Biochemist: What are we starting from, and how does it sit?

The target, a bacterial type II toxin of the RelE/ParE family: MLNPNLSKQSAKFLRRLSKGQPKHAKQIAMKLVELVSNPRPHDCAELKGYDYLRVDVGEYRIIYTFDDTTLFVDLIGKRNDDEIYEYSNGSRNAKFLTVV

The starting nanobody: DVQLVESGGGLVQPGGSLRLSCAYSGSTSSINAFDWYRQAPGKERELVAGIRIGKFGRADSTNYADSVKGRFTISRDSAKNTVYLQMNSLKPEDTAVYYCNAVIILPGGERHYWGQGTQVTVSS

Here is the predicted structure of the unmutated complex.
């Protein structure tokens, strides 16, 4: 069973969410409890292959890594709030596709 | 936004060395990784080396394509906002345009920023 370690951003997001959307915050907390016991559930995916993993909880996404003792929670946020773009030095290609 | 400028490319004989630099600026505190890619004429762009920025007090970690292991070294100098690729024992097959890439990870996905590239030519 891993020890959870939330980034400042993740802790703040969850604290703010628990005020406005307490059912959603509980669902995220329940997923975090699952991840400390099983950090690679069947619904996780690798993000870029650089040790970052993601799982979705409703409209939210948890971005995390882990080692043999610790679950590191880098980011928690809405999974569709940000767009994915490739930028060349000072310009933006019209063929960029948003990946969710 | 993040801006990247590569430099240090040129013409070198087989067995020679070059050091590429990637100067980065802008919103740099959010960067999660830097990669060097290369693209030879008529070939697909390929990952050469990567450095992942350590979080939670952890050290940076590096990875390399098999074709360059033991010859190339990626490193970062955060005080100079620069990532390096030290290339030793260069071969003609290392001839390519080399690109620096910065990666920011977000809940909605990833943002990638690319430099314009620097030409490396290895010929006898």

Structural biologist: All structures and outcomes here are computed, not measured. Numbering runs sequentially along each chain. The binder's CDR3 runs along the target, with H112 and neighbouring framework residue W114 pairing backbones with target Y85, Y87 and N89. Binder D35 and R52 meet target Y50, while F56 and R58 in CDR2 rest against target F72.

Biochemist: How is R52T expected to bind relative to the start?

Structural biologist: Likely far worse. Arginine at this CDR2 position lies against target Y50, whereas the variant has no reliable placement. Threonine may be too short to cover that ring.

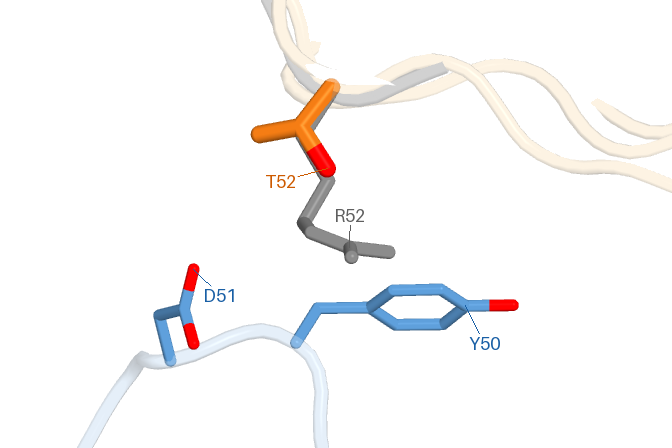
R52T laid onto the earlier pose near target Y50 and D51, with the old side chain gray, the new one orange and target residues blue. Each close-up shows one of several predicted models, with close polar atoms joined by dashes; the discussion ignores those that don't recur across predictions.

Biochemist: Would D35V+Y113I bind less well?

Structural biologist: Yes, much less well by prediction, with no dependable pose. Binder D35 in CDR1 hydrogen-bonds to target Y50, which valine's side chain cannot do, and Y113 in CDR3 leans on target Y87. Either change could be responsible.

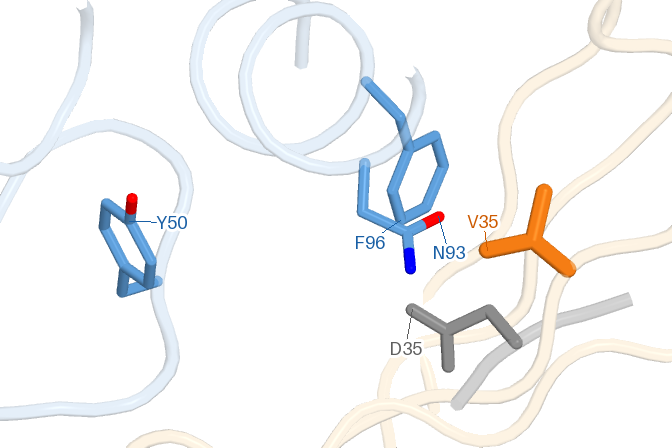
D35V with target Y50, N93 and F96.

Biochemist: Any binding penalty from N32R+H112D?

Structural biologist: Yes, a large predicted penalty, and the placement becomes uncertain. Binder N32 in CDR1 hydrogen-bonds to target Y52, and H112 touches target E86, which aspartate might repel. The two effects can't be separated.

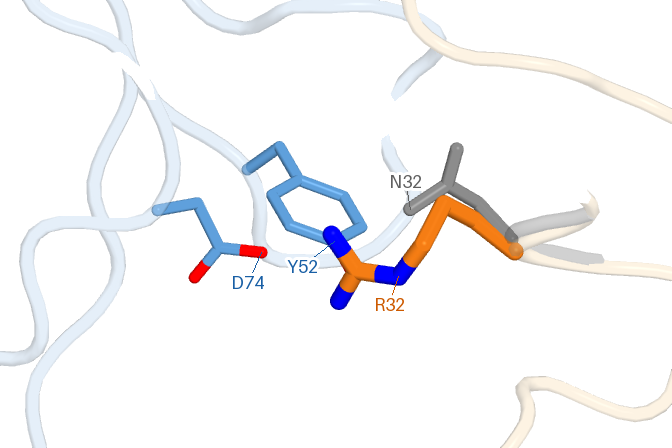
N32R laid onto the earlier pose near target Y52 and D74.

Biochemist: What's the expected outcome of R52P?

Structural biologist: Likely much impaired, with no convincing pose. Proline lacks arginine's reach toward target Y50 and may also distort the backbone of CDR2.

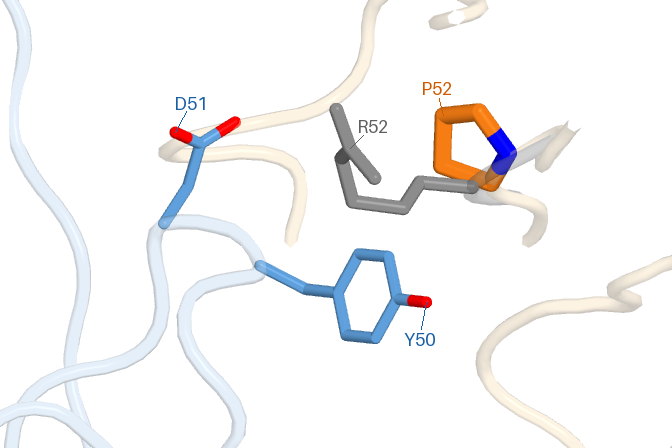
R52P laid onto the earlier pose near target Y50 and D51.

Biochemist: Would R111I bind less well than the start?

Structural biologist: No, it is predicted to bind better, and becomes the current lead. Isoleucine keeps this CDR3 position against target Y87, while binder G108 and E110 gain backbone hydrogen bonds to target E83. Binder I105 and L106 lose contact with target I63 and D82, respectively. A beta-branched residue favors an extended backbone, which may help the chains pair.

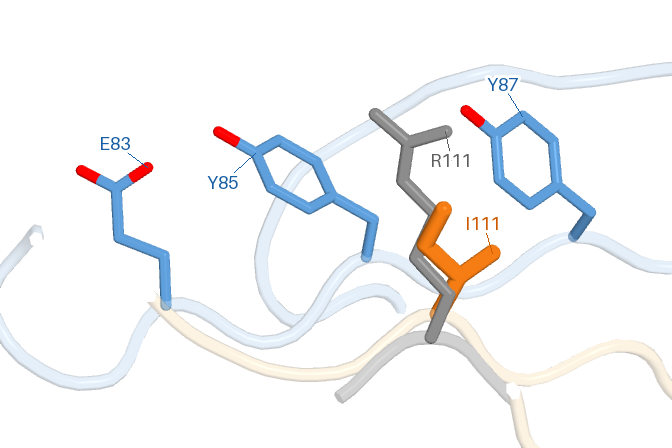
R111I with target E83, Y85 and Y87.

Biochemist: Any penalty from adding G108F?

Structural biologist: Yes, a predicted penalty. This CDR3 position keeps its backbone pairing with target E83, and the new ring touches target N80 and Y85. Those added contacts don't explain the loss.

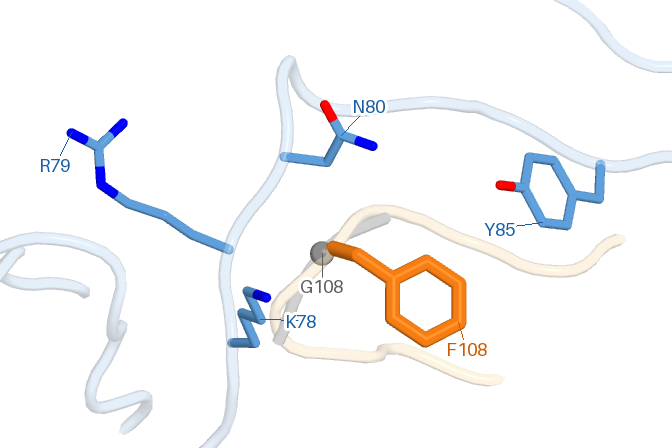
G108F with target K78, R79, N80 and Y85.

Biochemist: How is I111F expected to compare with the current lead?

Structural biologist: Likely far worse. Isoleucine sits against target Y87, but with phenylalanine no trustworthy pose emerges. Shape seems to matter here as well as hydrophobicity.

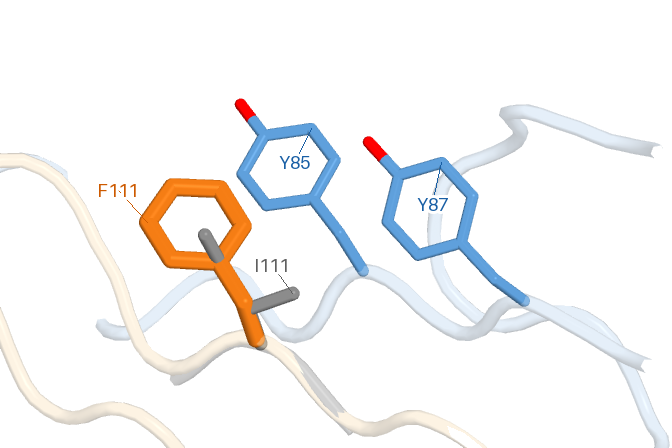
I111F laid onto the earlier pose near target Y85 and Y87.

Biochemist: Would R52S+P107Y bind less well?

Structural biologist: Yes, far less well in the model, which finds no firm placement. In the current lead, binder R52 covers target Y50 and hydrogen-bonds to the backbone of target G49. Binder P107 in CDR3 nestles against target L75 and G77, its backbone bonding to target R61. Serine may be too small, tyrosine too large, or both.

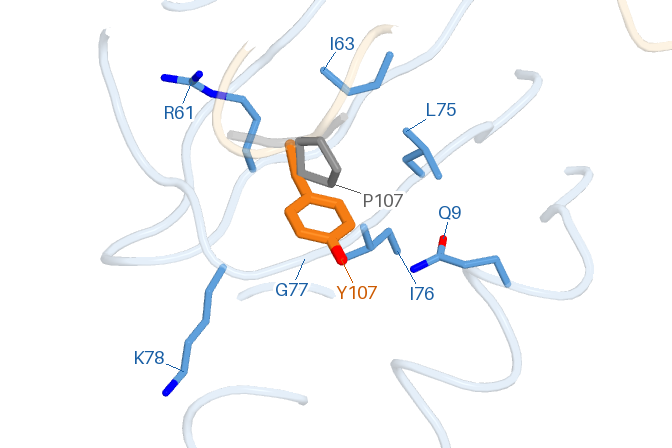
P107Y with target R61, I63, L75 and G77.

Biochemist: Any penalty from R52H?

Structural biologist: None predicted, and no bonus either, so the current lead stays. Histidine trades arginine's contacts with target G49 and Y50 for packing against target D51 and Y52. Binder P107 also picks up target I63, while binder E110 loses target Y50. Gains and losses may roughly cancel.

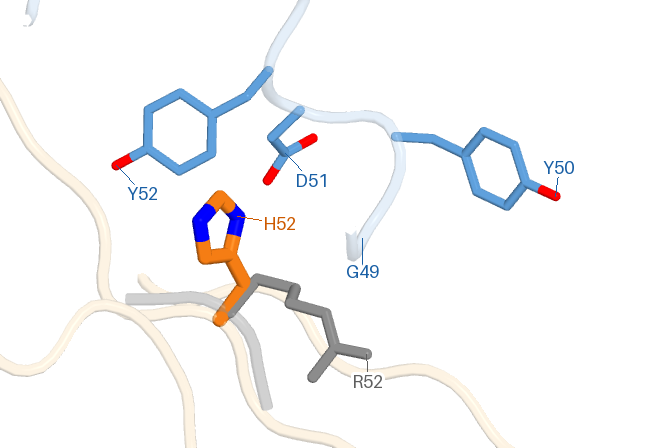
R52H with target G49, Y50, D51 and Y52.

Biochemist: What do the predictions say about F34V?

Structural biologist: Binding is likely much impaired, and the pose is unresolved. Binder F34 in CDR1 has no consistent contact with the target, so contacts offer no explanation. It may support the nanobody's loops from within.

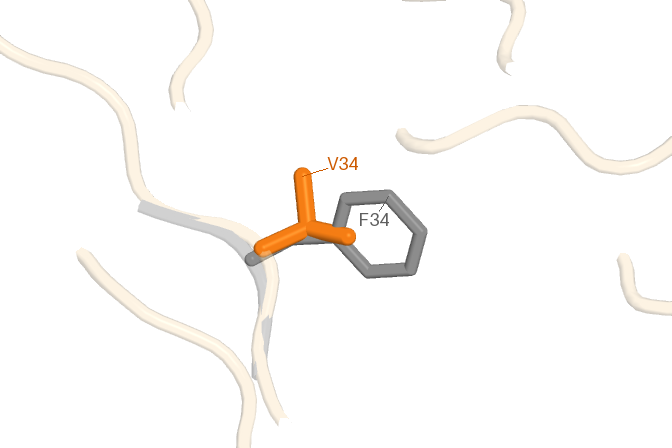
F34V laid onto the earlier pose, with no target residue close enough to draw.

Biochemist: Would G108P bind less well?

Structural biologist: Yes, it is expected to bind far less well, with no credible pose. Binder G108 pairs backbones with target E83. Proline has no amide hydrogen and little flexibility, either of which could upset that arrangement.

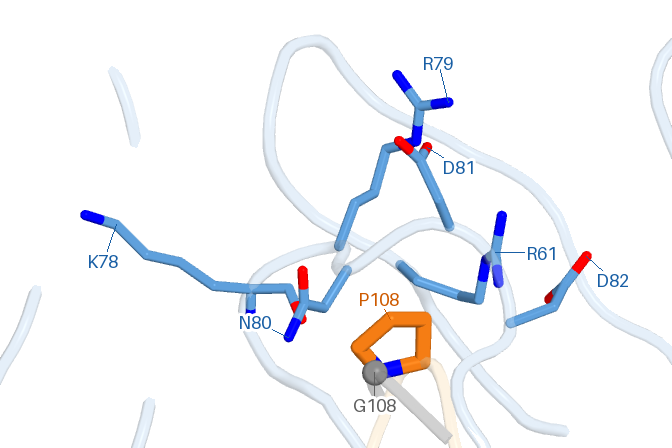
G108P with target R61, K78, R79 and D82.

Biochemist: Any penalty from R52P+I105V?

Structural biologist: Yes, a large one by prediction. Proline gives up arginine's hold on target G49 and Y50. Binder I105 in CDR3 rests on target L47, Y50 and Y52, whereas valine only grazes L47, I63 and L75. Binder F56 also leaves target N5, S7 and F72 for L47 and Y50. R52P fares badly alone, so valine's share is unknown.

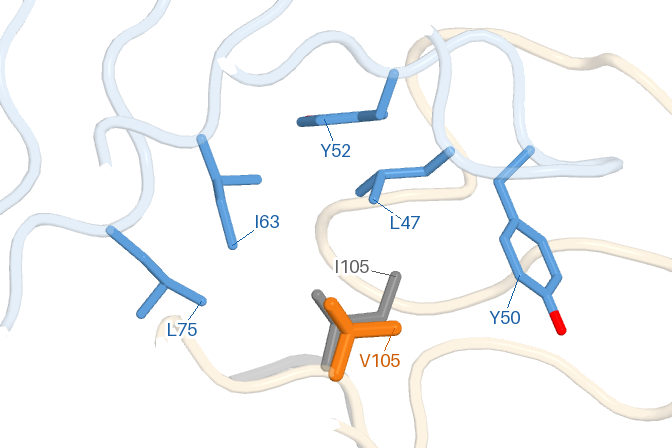
I105V with target L47, Y50, Y52, I63 and L75.

Biochemist: What's the expected outcome of E110L?

Structural biologist: Likely improved, and it joins R111I in the current lead. This CDR3 position keeps its backbone bonds to target E83 and Y85, while its side chain moves from target Y50 to I84. Leucine plausibly suits that hydrophobic neighbour and removes a negative charge from an acidic neighbourhood.

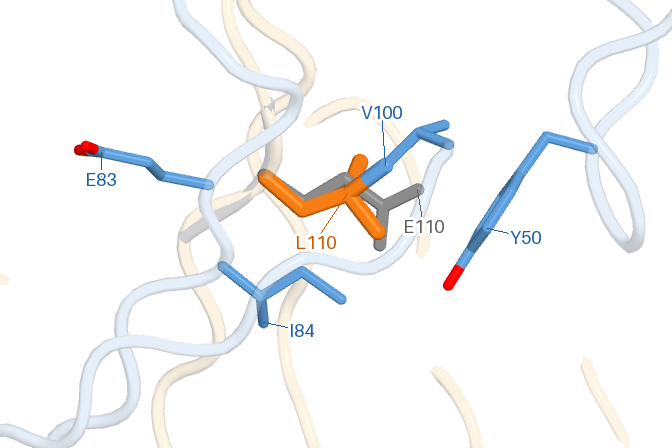
E110L with target Y50, E83, I84 and V100.

Biochemist: Would L110W bind less well?

Structural biologist: Yes, much less well, the model predicts. Tryptophan keeps leucine's backbone pairing and its contact with target I84, and adds target L47, Y50 and V99. The contacts don't account for the drop, though the large ring may crowd the site.

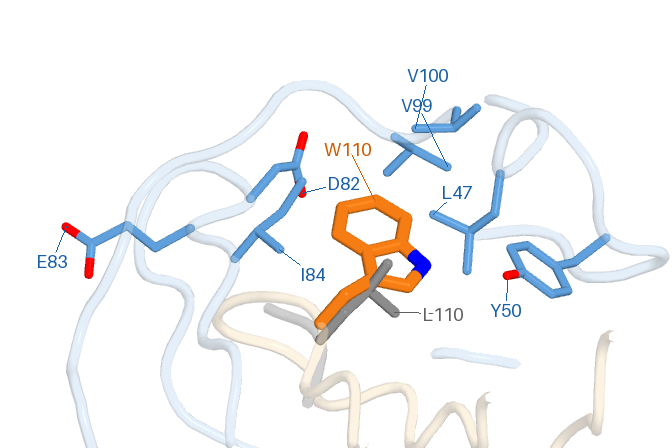
L110W with target L47, Y50, I84 and V99.

Biochemist: Any penalty from R52K?

Structural biologist: Yes, a large predicted penalty. Lysine keeps the hydrogen bond to target G49 and the packing on Y50, and adds D51, so the contacts leave this unexplained. Perhaps the site prefers a flat group, which arginine and histidine both offer.

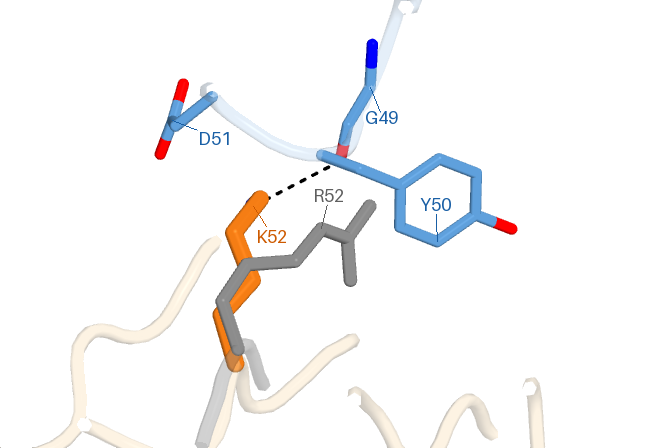
R52K with target G49, Y50 and D51.

Biochemist: How is G108F+G109I expected to compare with the current lead?

Structural biologist: Likely far better, and both edits are carried forward. Before, binder G108 pairs with target E83 and G109 merely brushes target D82 and E83. Now the pose shifts. Binder F108 lies against target R61, K78 and R79, whose long side chains can cradle a ring, and pairs backbones with target V99. Binder I109 packs against target D82 and F96, and both new residues hydrogen-bond to D82 through their backbones. Binder L110 gives up its pairing with target E83 and Y85.

G108F alone scores a predicted loss on an earlier lead, so the ring may need the new arrangement. G109I has no variant of its own, so neither edit gets sole credit.

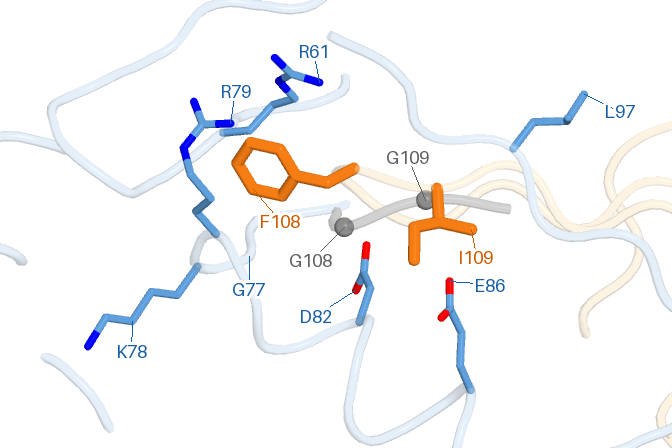
G108F+G109I with target R61, K78, R79, D82 and L97.

Biochemist: Would R52P+I105M bind less well?

Structural biologist: Yes, far less well by prediction. Proline again loses target G49 and Y50, and methionine only skims target Y52, where isoleucine rests on both Y50 and Y52. The pose moves, and binder F56 leaves target N5, L6 and S7. Proline could explain this by itself, so methionine's effect remains open.

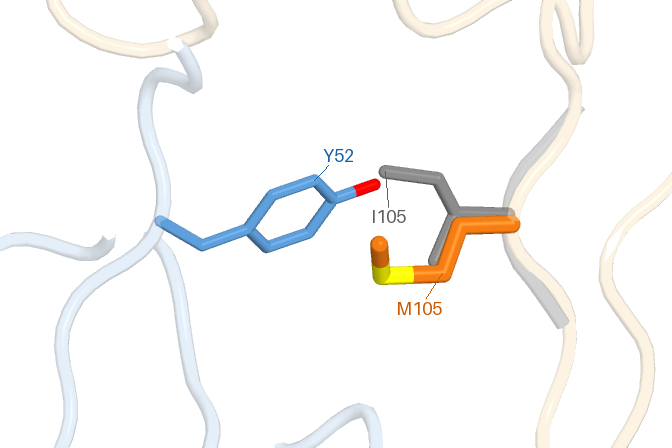
I105M near target Y52, with the old binder laid onto the new pose.

Biochemist: Which design comes out best overall?

Structural biologist: The one carrying G108F+G109I+E110L+R111I. It is predicted to bind far better than the start, with a confidently modelled interface.

Its sequence: DVQLVESGGGLVQPGGSLRLSCAYSGSTSSINAFDWYRQAPGKERELVAGIRIGKFGRADSTNYADSVKGRFTISRDSAKNTVYLQMNSLKPEDTAVYYCNAVIILPFILIHYWGQGTQVTVSS

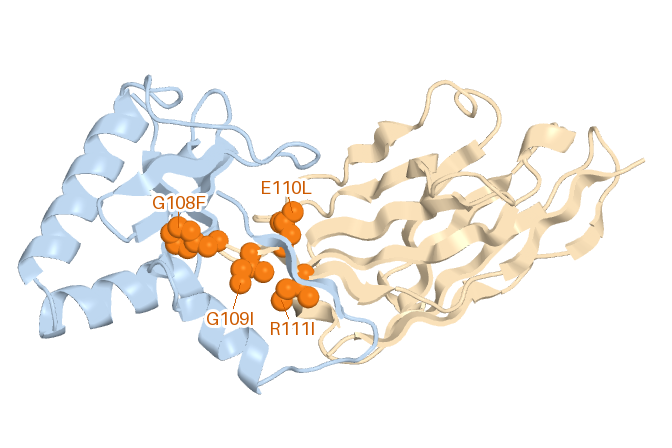
The whole final complex, target pale blue and binder pale orange, with side chains that differ from the start as orange spheres.

Biochemist: So what does this target want from a binder?

Structural biologist: The predictions favor a hydrophobic CDR3 that pairs backbones with the target's C-terminal stretch. Binder F108, L110, H112 and W114 pair with target V99, L97, K95 and N93, respectively. An aromatic at binder 108, together with isoleucine at 109, fits against target R61, K78, R79, D82 and F96. Medium aliphatic side chains suit binder 110 and 111, with leucine against target Y50 and V99, and isoleucine against Y85 and F96.

Target Y50 is another hub, also covered by binder A33, R52, V103 and I105. Binder 52 does best with arginine or, in the one setting tried, histidine. Binder F56 and R58 hold the patch around target F72, and P107 sits on target L75 and G77, though none of these is varied alone.

The predictions disfavor threonine, proline or lysine at binder 52, valine at 34, proline at 108, and phenylalanine at 108 without its neighbouring edit. They also disfavor tryptophan at 110 and phenylalanine at 111, at least before the pose shift. Extra contacts alone don't guarantee better predicted binding.